Scientist: The surface this minibinder covers spans helices, strands and the C-terminal tail of a DUF2382 domain-containing protein from Paenibacillaceae.

The target is: MLDIKLAKSKMENEEGMNHLWIQLLQDEKTQPQKSEIQIRLPKGIYRSNNLNGFVENEREHIVVDAPDQDVIVEIFTQDAIQCGEMTIVVSLLTAETTVSQEISIQIVEEDEMDRVEIDEQVVERIKELRNTAPPYDAGTDIISIRPRILEKRDNEFSYLEKKYRVDY

The starting binder is: REFLRFLRRLDLRIEREGDNYIVDAYRVYSDGSVRFLRRYYFPADADLERELERIIRRLKRLFRFFAAQ

The two are predicted to dock like this:
Amino acid sequence: MLDIKLAKSKMENEEGMNHLWIQLLQDEKTQPQKSEIQIRLPKGIYRSNNLNGFVENEREHIVVDAPDQDVIVEIFTQDAIQCGEMTIVVSLLTAETTVSQEISIQIVEEDEMDRVEIDEQVVERIKELRNTAPPYDAGTDIISIRPRILEKRDNEFSYLEKKYRVDY
Amino acid sequence: REFLRFLRRLDLRIEREGDNYIVDAYRVYSDGSVRFLRRYYFPADADLERELERIIRRLKRLFRFFAAQ
Repeated sequence: MLDIKLAKSKMENEEGMNHLWIQLLQDEKTQPQKSEIQIRLPKGIYRSNNLNGFVENEREHIVVDAPDQDVIVEIFTQDAIQCGEMTIVVSLLTAETTVSQEISIQIVEEDEMDRVEIDEQVVERIKELRNTAPPYDAGTDIISIRPRILEKRDNEFSYLEKKYRVDY
Repeated sequence: REFLRFLRRLDLRIEREGDNYIVDAYRVYSDGSVRFLRRYYFPADADLERELERIIRRLKRLFRFFAAQ
């Protein structure tokens, strides 16, 4: 059984971001020992790797090996897409069955985002994942060549760029 | 080897081109990756700090669920 939530009631049609929360609800009749979650996104909506740290296979399915697990992914738009209601489809794949659920997402222009509603349950779960995630090991990371692109501030505006930075 | 990507901060980059200020906003993630959000233009005689404050107030509202409690 799947339950699906979004952190925000809408997302911008260009450079927008939201979170999708997928809960695997215990089913007394079936308890998959290992299952895969497939997320099908509308054209122009993309996602990051899951925030839980689960393995994603070659088909970009998220591999879950226990009942009562959940999955959170960041979803986002890049280039502007048409506004309107769109559908996200989430499928739970087991050896025996496939179960699917849908959720609607409203794609809007930025000025409509002032009316966004936020699901605090999703927000709290994201914060839990962030607080329990392994520390990011930037200092020993072999791929450290990409951090700090935006930390080069050697111009007349550097103090303003530091002043108006927002840390999370 | 996948790194978990949490939003870490919002950055602004400010430049002046001719008679305009250009302000680019970015999301910066915990793995160091950066995503462009939006470019803002306003006249070079505008109150730069007032415009920056307006931009940041809106971005804070849109991403407030990641702000520290």

How are mutations judged?

Colleague: Each round is compared with the baseline, the best design so far. Structures and binding effects alike are computed predictions, not measurements.

Scientist: What do binder mutations F3Y, R9S and I56A do?

Colleague: The modelled interaction gets weaker. Originally, loop residue F3 touches target Y136, strand residue R9 lies against target R165 and D167, and helical I56 covers target Y164 and V166. Alanine may leave that patch underfilled, but the variant has no reliable placement.

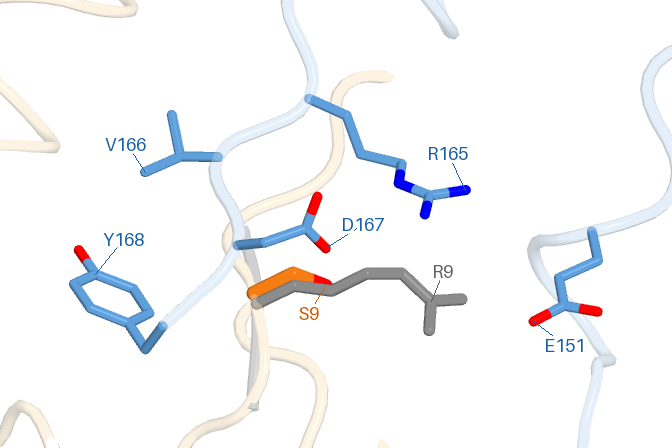
R9S overlaid on the earlier pose near target R165 and D167, with the old side chain gray, the new orange and the target blue. The close-ups each come from a single predicted structure, whose polar contacts are dashed; some don't hold up in repeat predictions, and the text doesn't count them.

Scientist: And F3Y with R1S and L10I?

Colleague: That scores far below the baseline, with no trustworthy pose. R1 only grazes the target, whereas L10 pairs backbones with target V166 and rests against target Y168. Isoleucine's branching might disturb that fit, though no mutation is isolated.

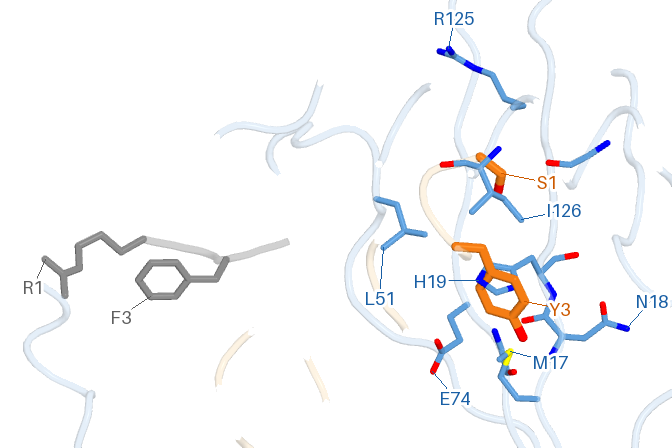
F3Y and R1S overlaid on the earlier pose, with target M17, L51 and E74.

Scientist: What about L10T and R27L?

Colleague: The predicted interaction weakens, and the pose is uncertain. Threonine offers less hydrophobic surface, while leucine cannot keep the second strand's salt bridge from R27 to target E15. Either could matter.

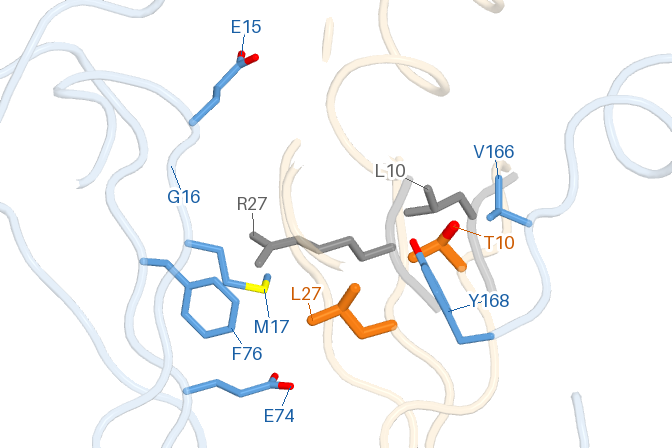
L10T and R27L with target E15, V166 and Y168.

Scientist: How do L59Y and A67L fare?

Colleague: They score below the baseline. Helical Y59 gains a hydrogen bond to target E15, and L67 touches target Y168 as alanine does. Losses elsewhere may outweigh this: E2 releases target N49, and F6 loses target L129 and A133.

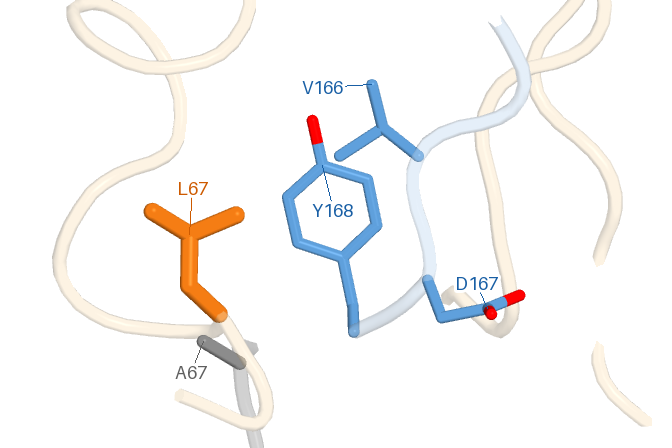
A67L beside target V166, D167 and Y168.

Scientist: R58K with F65L?

Colleague: Modelled binding is much weaker, with no dependable pose. Helical R58 forms salt bridges with target E110 and D114, and F65, just past the helix, sits among target K8, M17, H19 and V123. Lysine's reduced hydrogen bonding or the missing ring could be responsible.

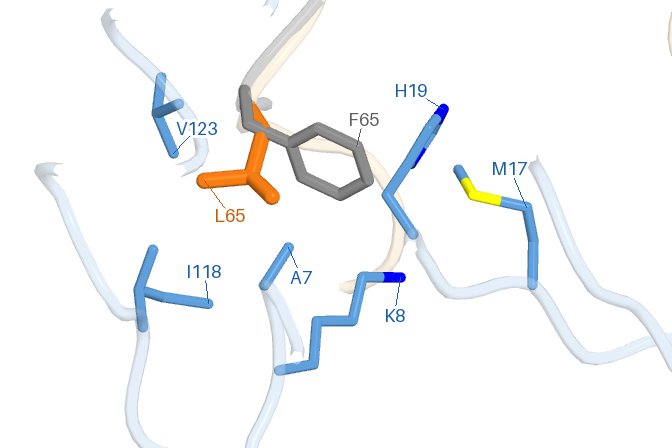
F65L among target K8, M17, H19 and V123.

Scientist: What happens with R16L, L37I and F66I?

Colleague: The variant scores below the baseline and cannot be placed confidently. R16 originally leans on target F157, L37 hardly participates, and F66 contacts target M17, H19, I126 and Y168. Losing that ring is one plausible cause.

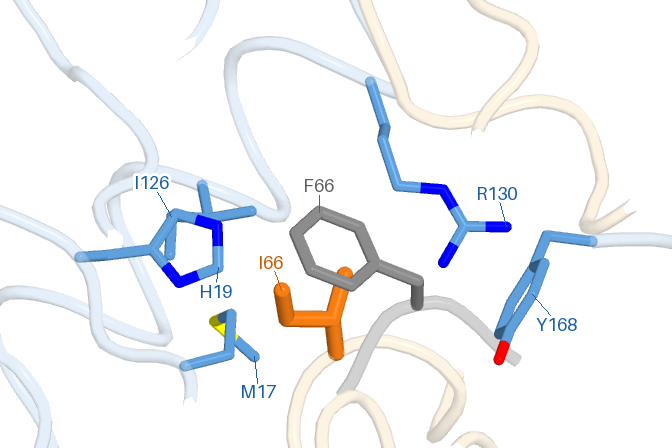
F66I with target M17, H19, I126 and Y168.

Scientist: And the loop mutations F3M, L4P and S30L?

Colleague: The modelled interaction gets stronger, so all three carry forward. M3 only brushes the target loop that F3 rests on, P4 preserves contact with target L51, and L30 grazes target R130. Proline may stiffen the binder's loop, but the contacts don't clearly explain the gain.

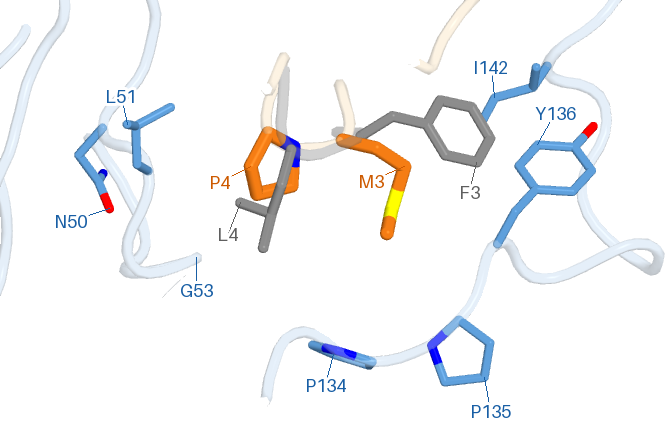
L4P and F3M near target L51, P135 and Y136.

Scientist: What do F6Q and E15V give?

Colleague: A score far below the new baseline, and an unresolved pose. Loop residue F6 nestles among target L51, L129, R130 and A133, a largely nonpolar site that probably suits glutamine poorly. Valine also removes binder E15's salt bridge to target R153.

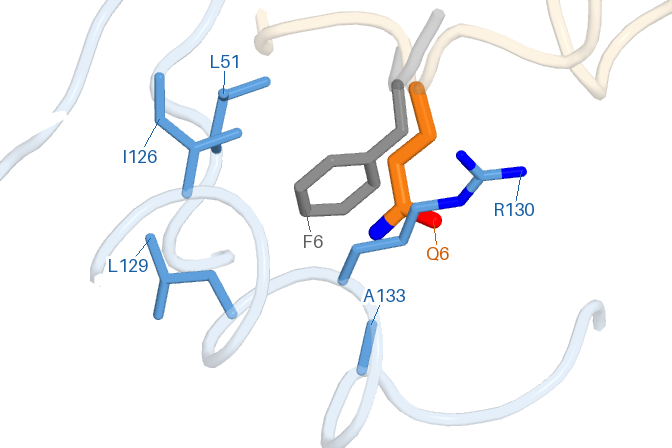
F6Q overlaid on the earlier pose, with target L51, L129 and R130.

Scientist: F6M with Y40E?

Colleague: Predicted binding is far weaker, again without a reliable pose. Methionine is hydrophobic, so the ring's shape may matter too. However, Y40E puts an acid near target E110, which confounds the comparison.

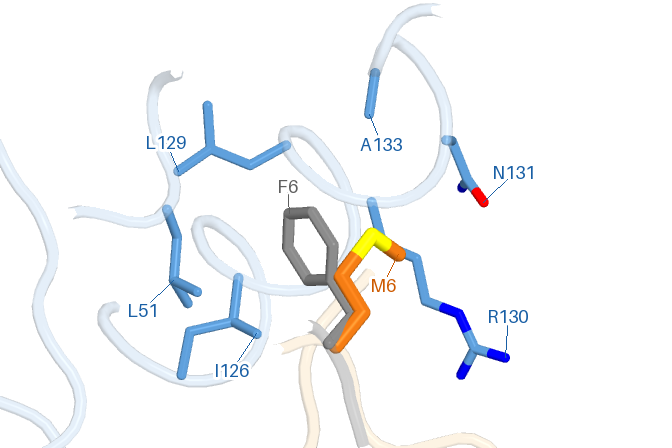
F6M overlaid on the earlier pose, with target L51, L129 and A133.

Scientist: R5Y with F6R?

Colleague: This scores far below the baseline, and its placement is uncertain. R5 lies near target E74, and arginine at 6 would bring positive charge toward target R130. All three replacements suggest a preference for F6, though each has a companion mutation.

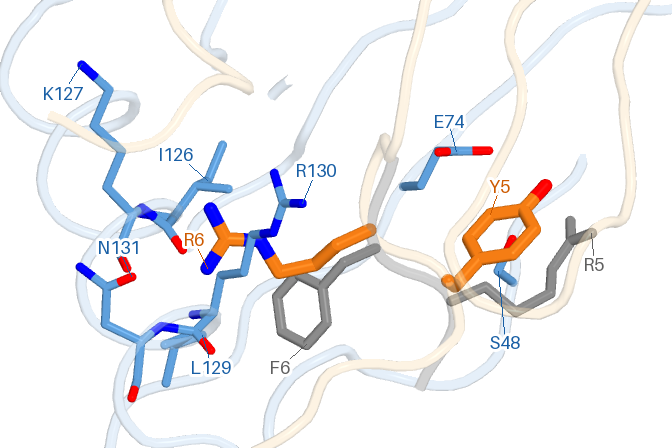
F6R and R5Y overlaid on the earlier pose, with target E74, L129 and R130.

Scientist: What about R9T and E15D in the first strand?

Colleague: They score above the baseline and are kept. T9 still touches target R165 and D167, and D15 retains the salt bridge to target R153. Removing a positive charge beside target R165 plausibly relieves repulsion.

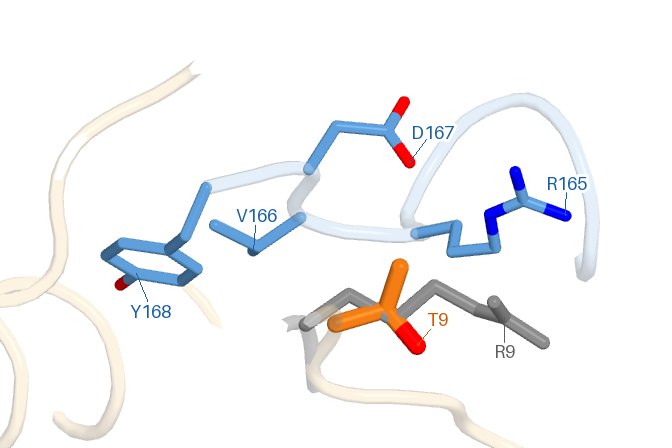
R9T beside target R165 and D167.

Scientist: Then T9F, D15W and L62E?

Colleague: The modelled interaction gets weaker. F9 keeps threonine's partners, but W15 gives up the bridge to target R153. Helical E62 trades packing against target M113 for a salt bridge with target K8, at the possible cost of approaching the negative target E12.

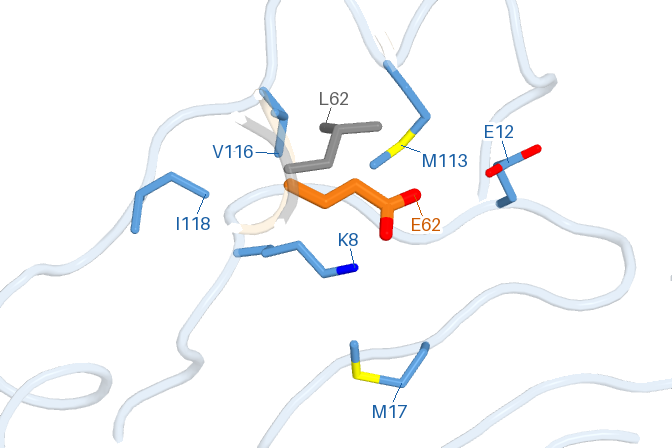
L62E near target K8, E12 and M113.

Scientist: How about R27L, I56L and F66L?

Colleague: They score far below the baseline, and the binder shifts. L56 keeps isoleucine's partners, but positions 27 and 66 both leave target M17, and the N-terminal loop loses several contacts. The original side chains may help hold the overall orientation.

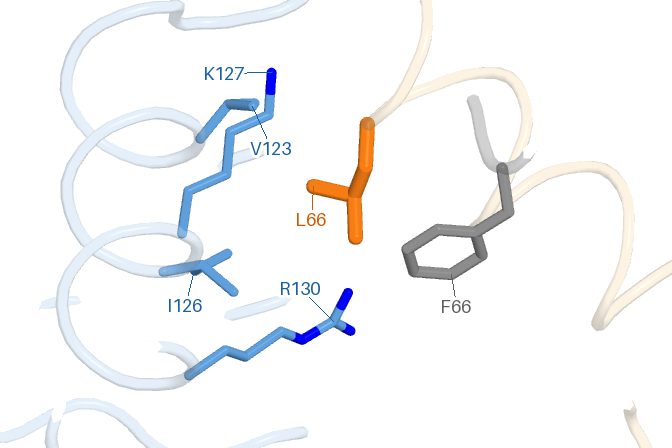
F66L with target V123, I126 and R130, the old binder overlaid on the new pose.

Scientist: And M3Y, D15W and R64F?

Colleague: Predicted binding strengthens, making this the baseline. Y3 lies against target P135 and Y136, hydrogen bonding to that loop's backbone. Helical F64 gives up arginine's bridge to target E120 and enters the pocket of target A7, K8, H19, I118 and V123, while F65 moves to the target's tail. W15 makes only glancing contacts, so the other two seem likelier contributors.

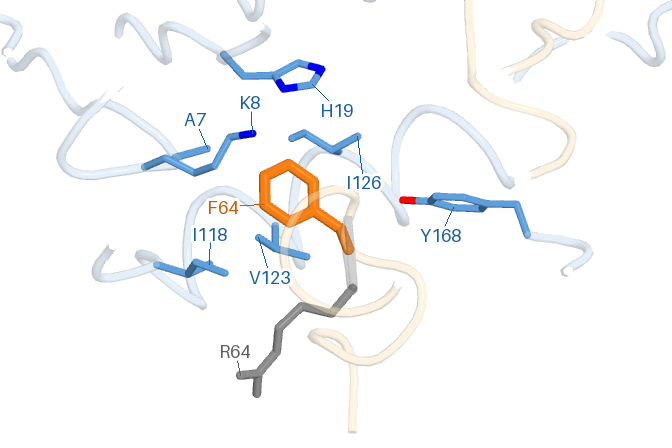
R64F among target A7, H19, I118 and V123.

Scientist: What follows from Y3F, Y29F and R58Q?

Colleague: A much weaker modelled interaction, with no credible pose. The mutations strip hydroxyls from Y3 and from Y29, which hydrogen bonds to target E74, and remove the charge facing target E110 and D114. These polar contacts probably matter, but their shares cannot be separated.

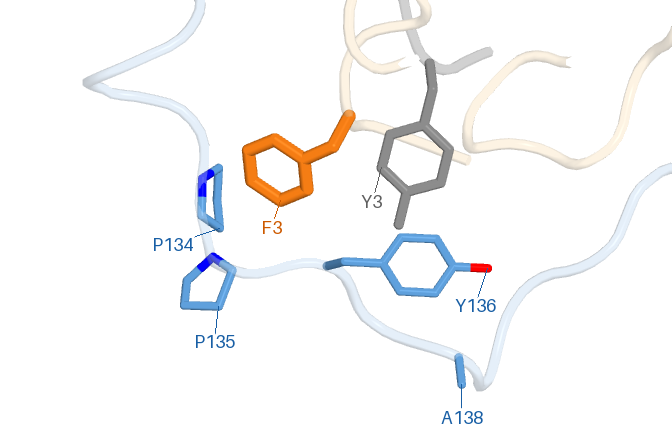
Y3F beside target P134, P135 and Y136.

Scientist: T9S with F65Y?

Colleague: That scores above the baseline, and both carry forward. Y65 takes over the pocket and hydrogen bonds to target H19, while F64 moves onto target V166, D167 and Y168. S9 keeps target R165 but loses target D167. A ring with a polar tip may suit this partly polar pocket, though serine could contribute.

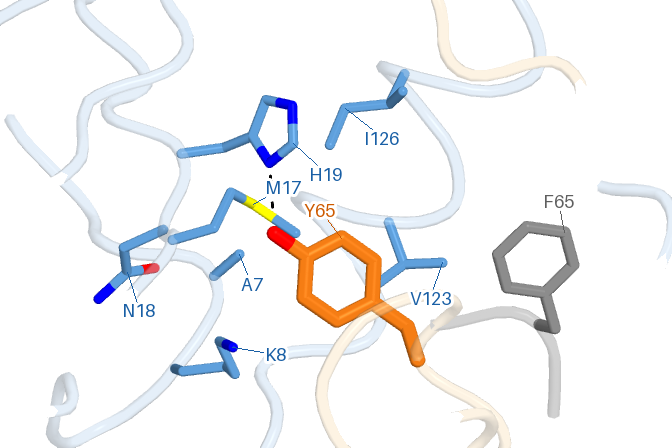
F65Y with target K8, H19 and V123, the old binder overlaid on the new pose.

Scientist: What do L10T, I56A and K60R do?

Colleague: The computed interaction weakens. T10 keeps the backbone pairing and adds a hydrogen bond to target Y168, and R60 still touches target V166, but A56 scarcely reaches target Y164 and V166. Thinner hydrophobic packing would also fit the earlier rounds containing L10T or I56A.

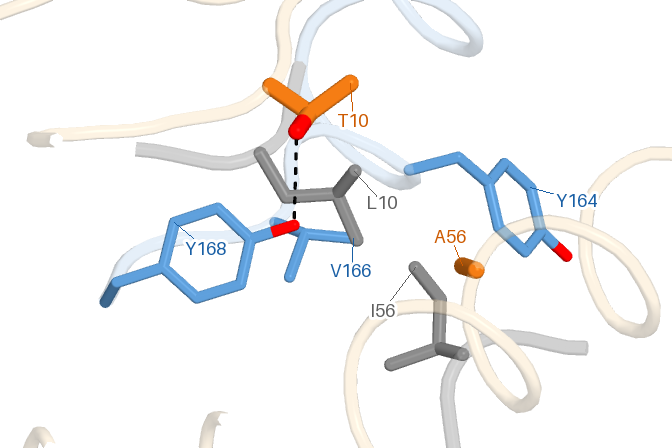
L10T and I56A with target Y164, V166 and Y168.

Scientist: And S9Q with S33V?

Colleague: They score far below the baseline. Q9 adds a hydrogen bond to target D167, and third-strand V33 just reaches target P147. Elsewhere, Y3 loses target P134 and P135, and L30 loses target R130. The local contacts don't explain so large a drop.

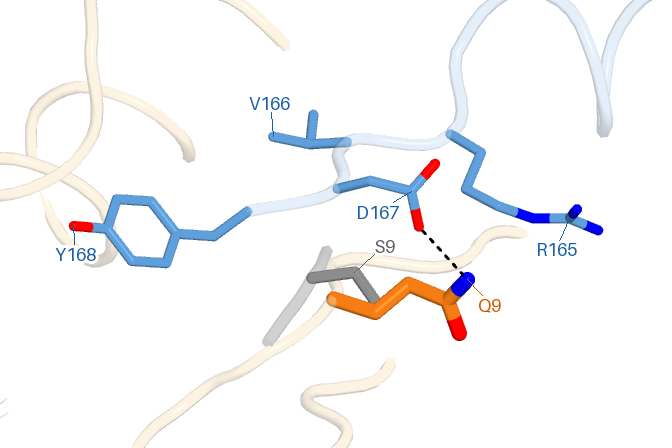
S9Q beside target R165 and D167.

Scientist: Which design comes out best overall?

Colleague: The one carrying F3Y, L4P, R9S, E15W, S30L, R64F and F65Y, whose modelled interaction is far stronger than the starting binder's.

Its sequence is: REYPRFLRSLDLRIWREGDNYIVDAYRVYLDGSVRFLRRYYFPADADLERELERIIRRLKRLFFYFAAQ

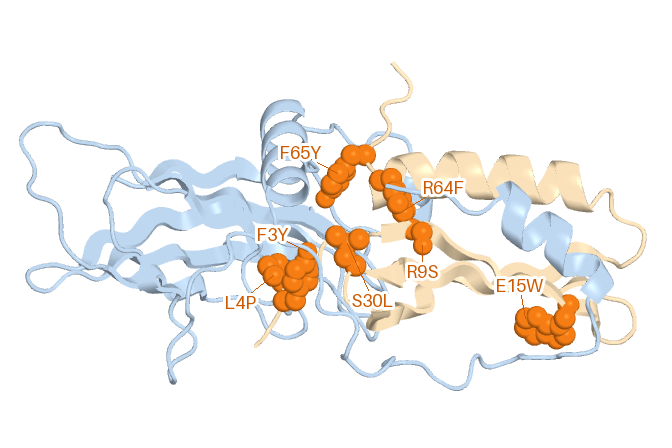
The final complex, with the target pale blue, the binder pale orange and mutated side chains as orange spheres.

Scientist: So what does this target want from a binder?

Colleague: The predictions favor a strand whose R8 and L10 pair backbones with the target's tail, with hydrophobic bulk at binder positions 10 and 56 and a small, neutral residue at 9. They favor aromatic rings: F6 against target L51 and L129, Y3 on the target's proline-containing loop, F64 on its tail, and Y65 beside target H19. Binder R58 and Y29 supply polar partners for the target's acids.

They disfavor replacing F6, swapping the rings at 65 or 66 for aliphatic side chains, and placing like charges together. Since mutations always come in groups here, each single-position preference remains an inference.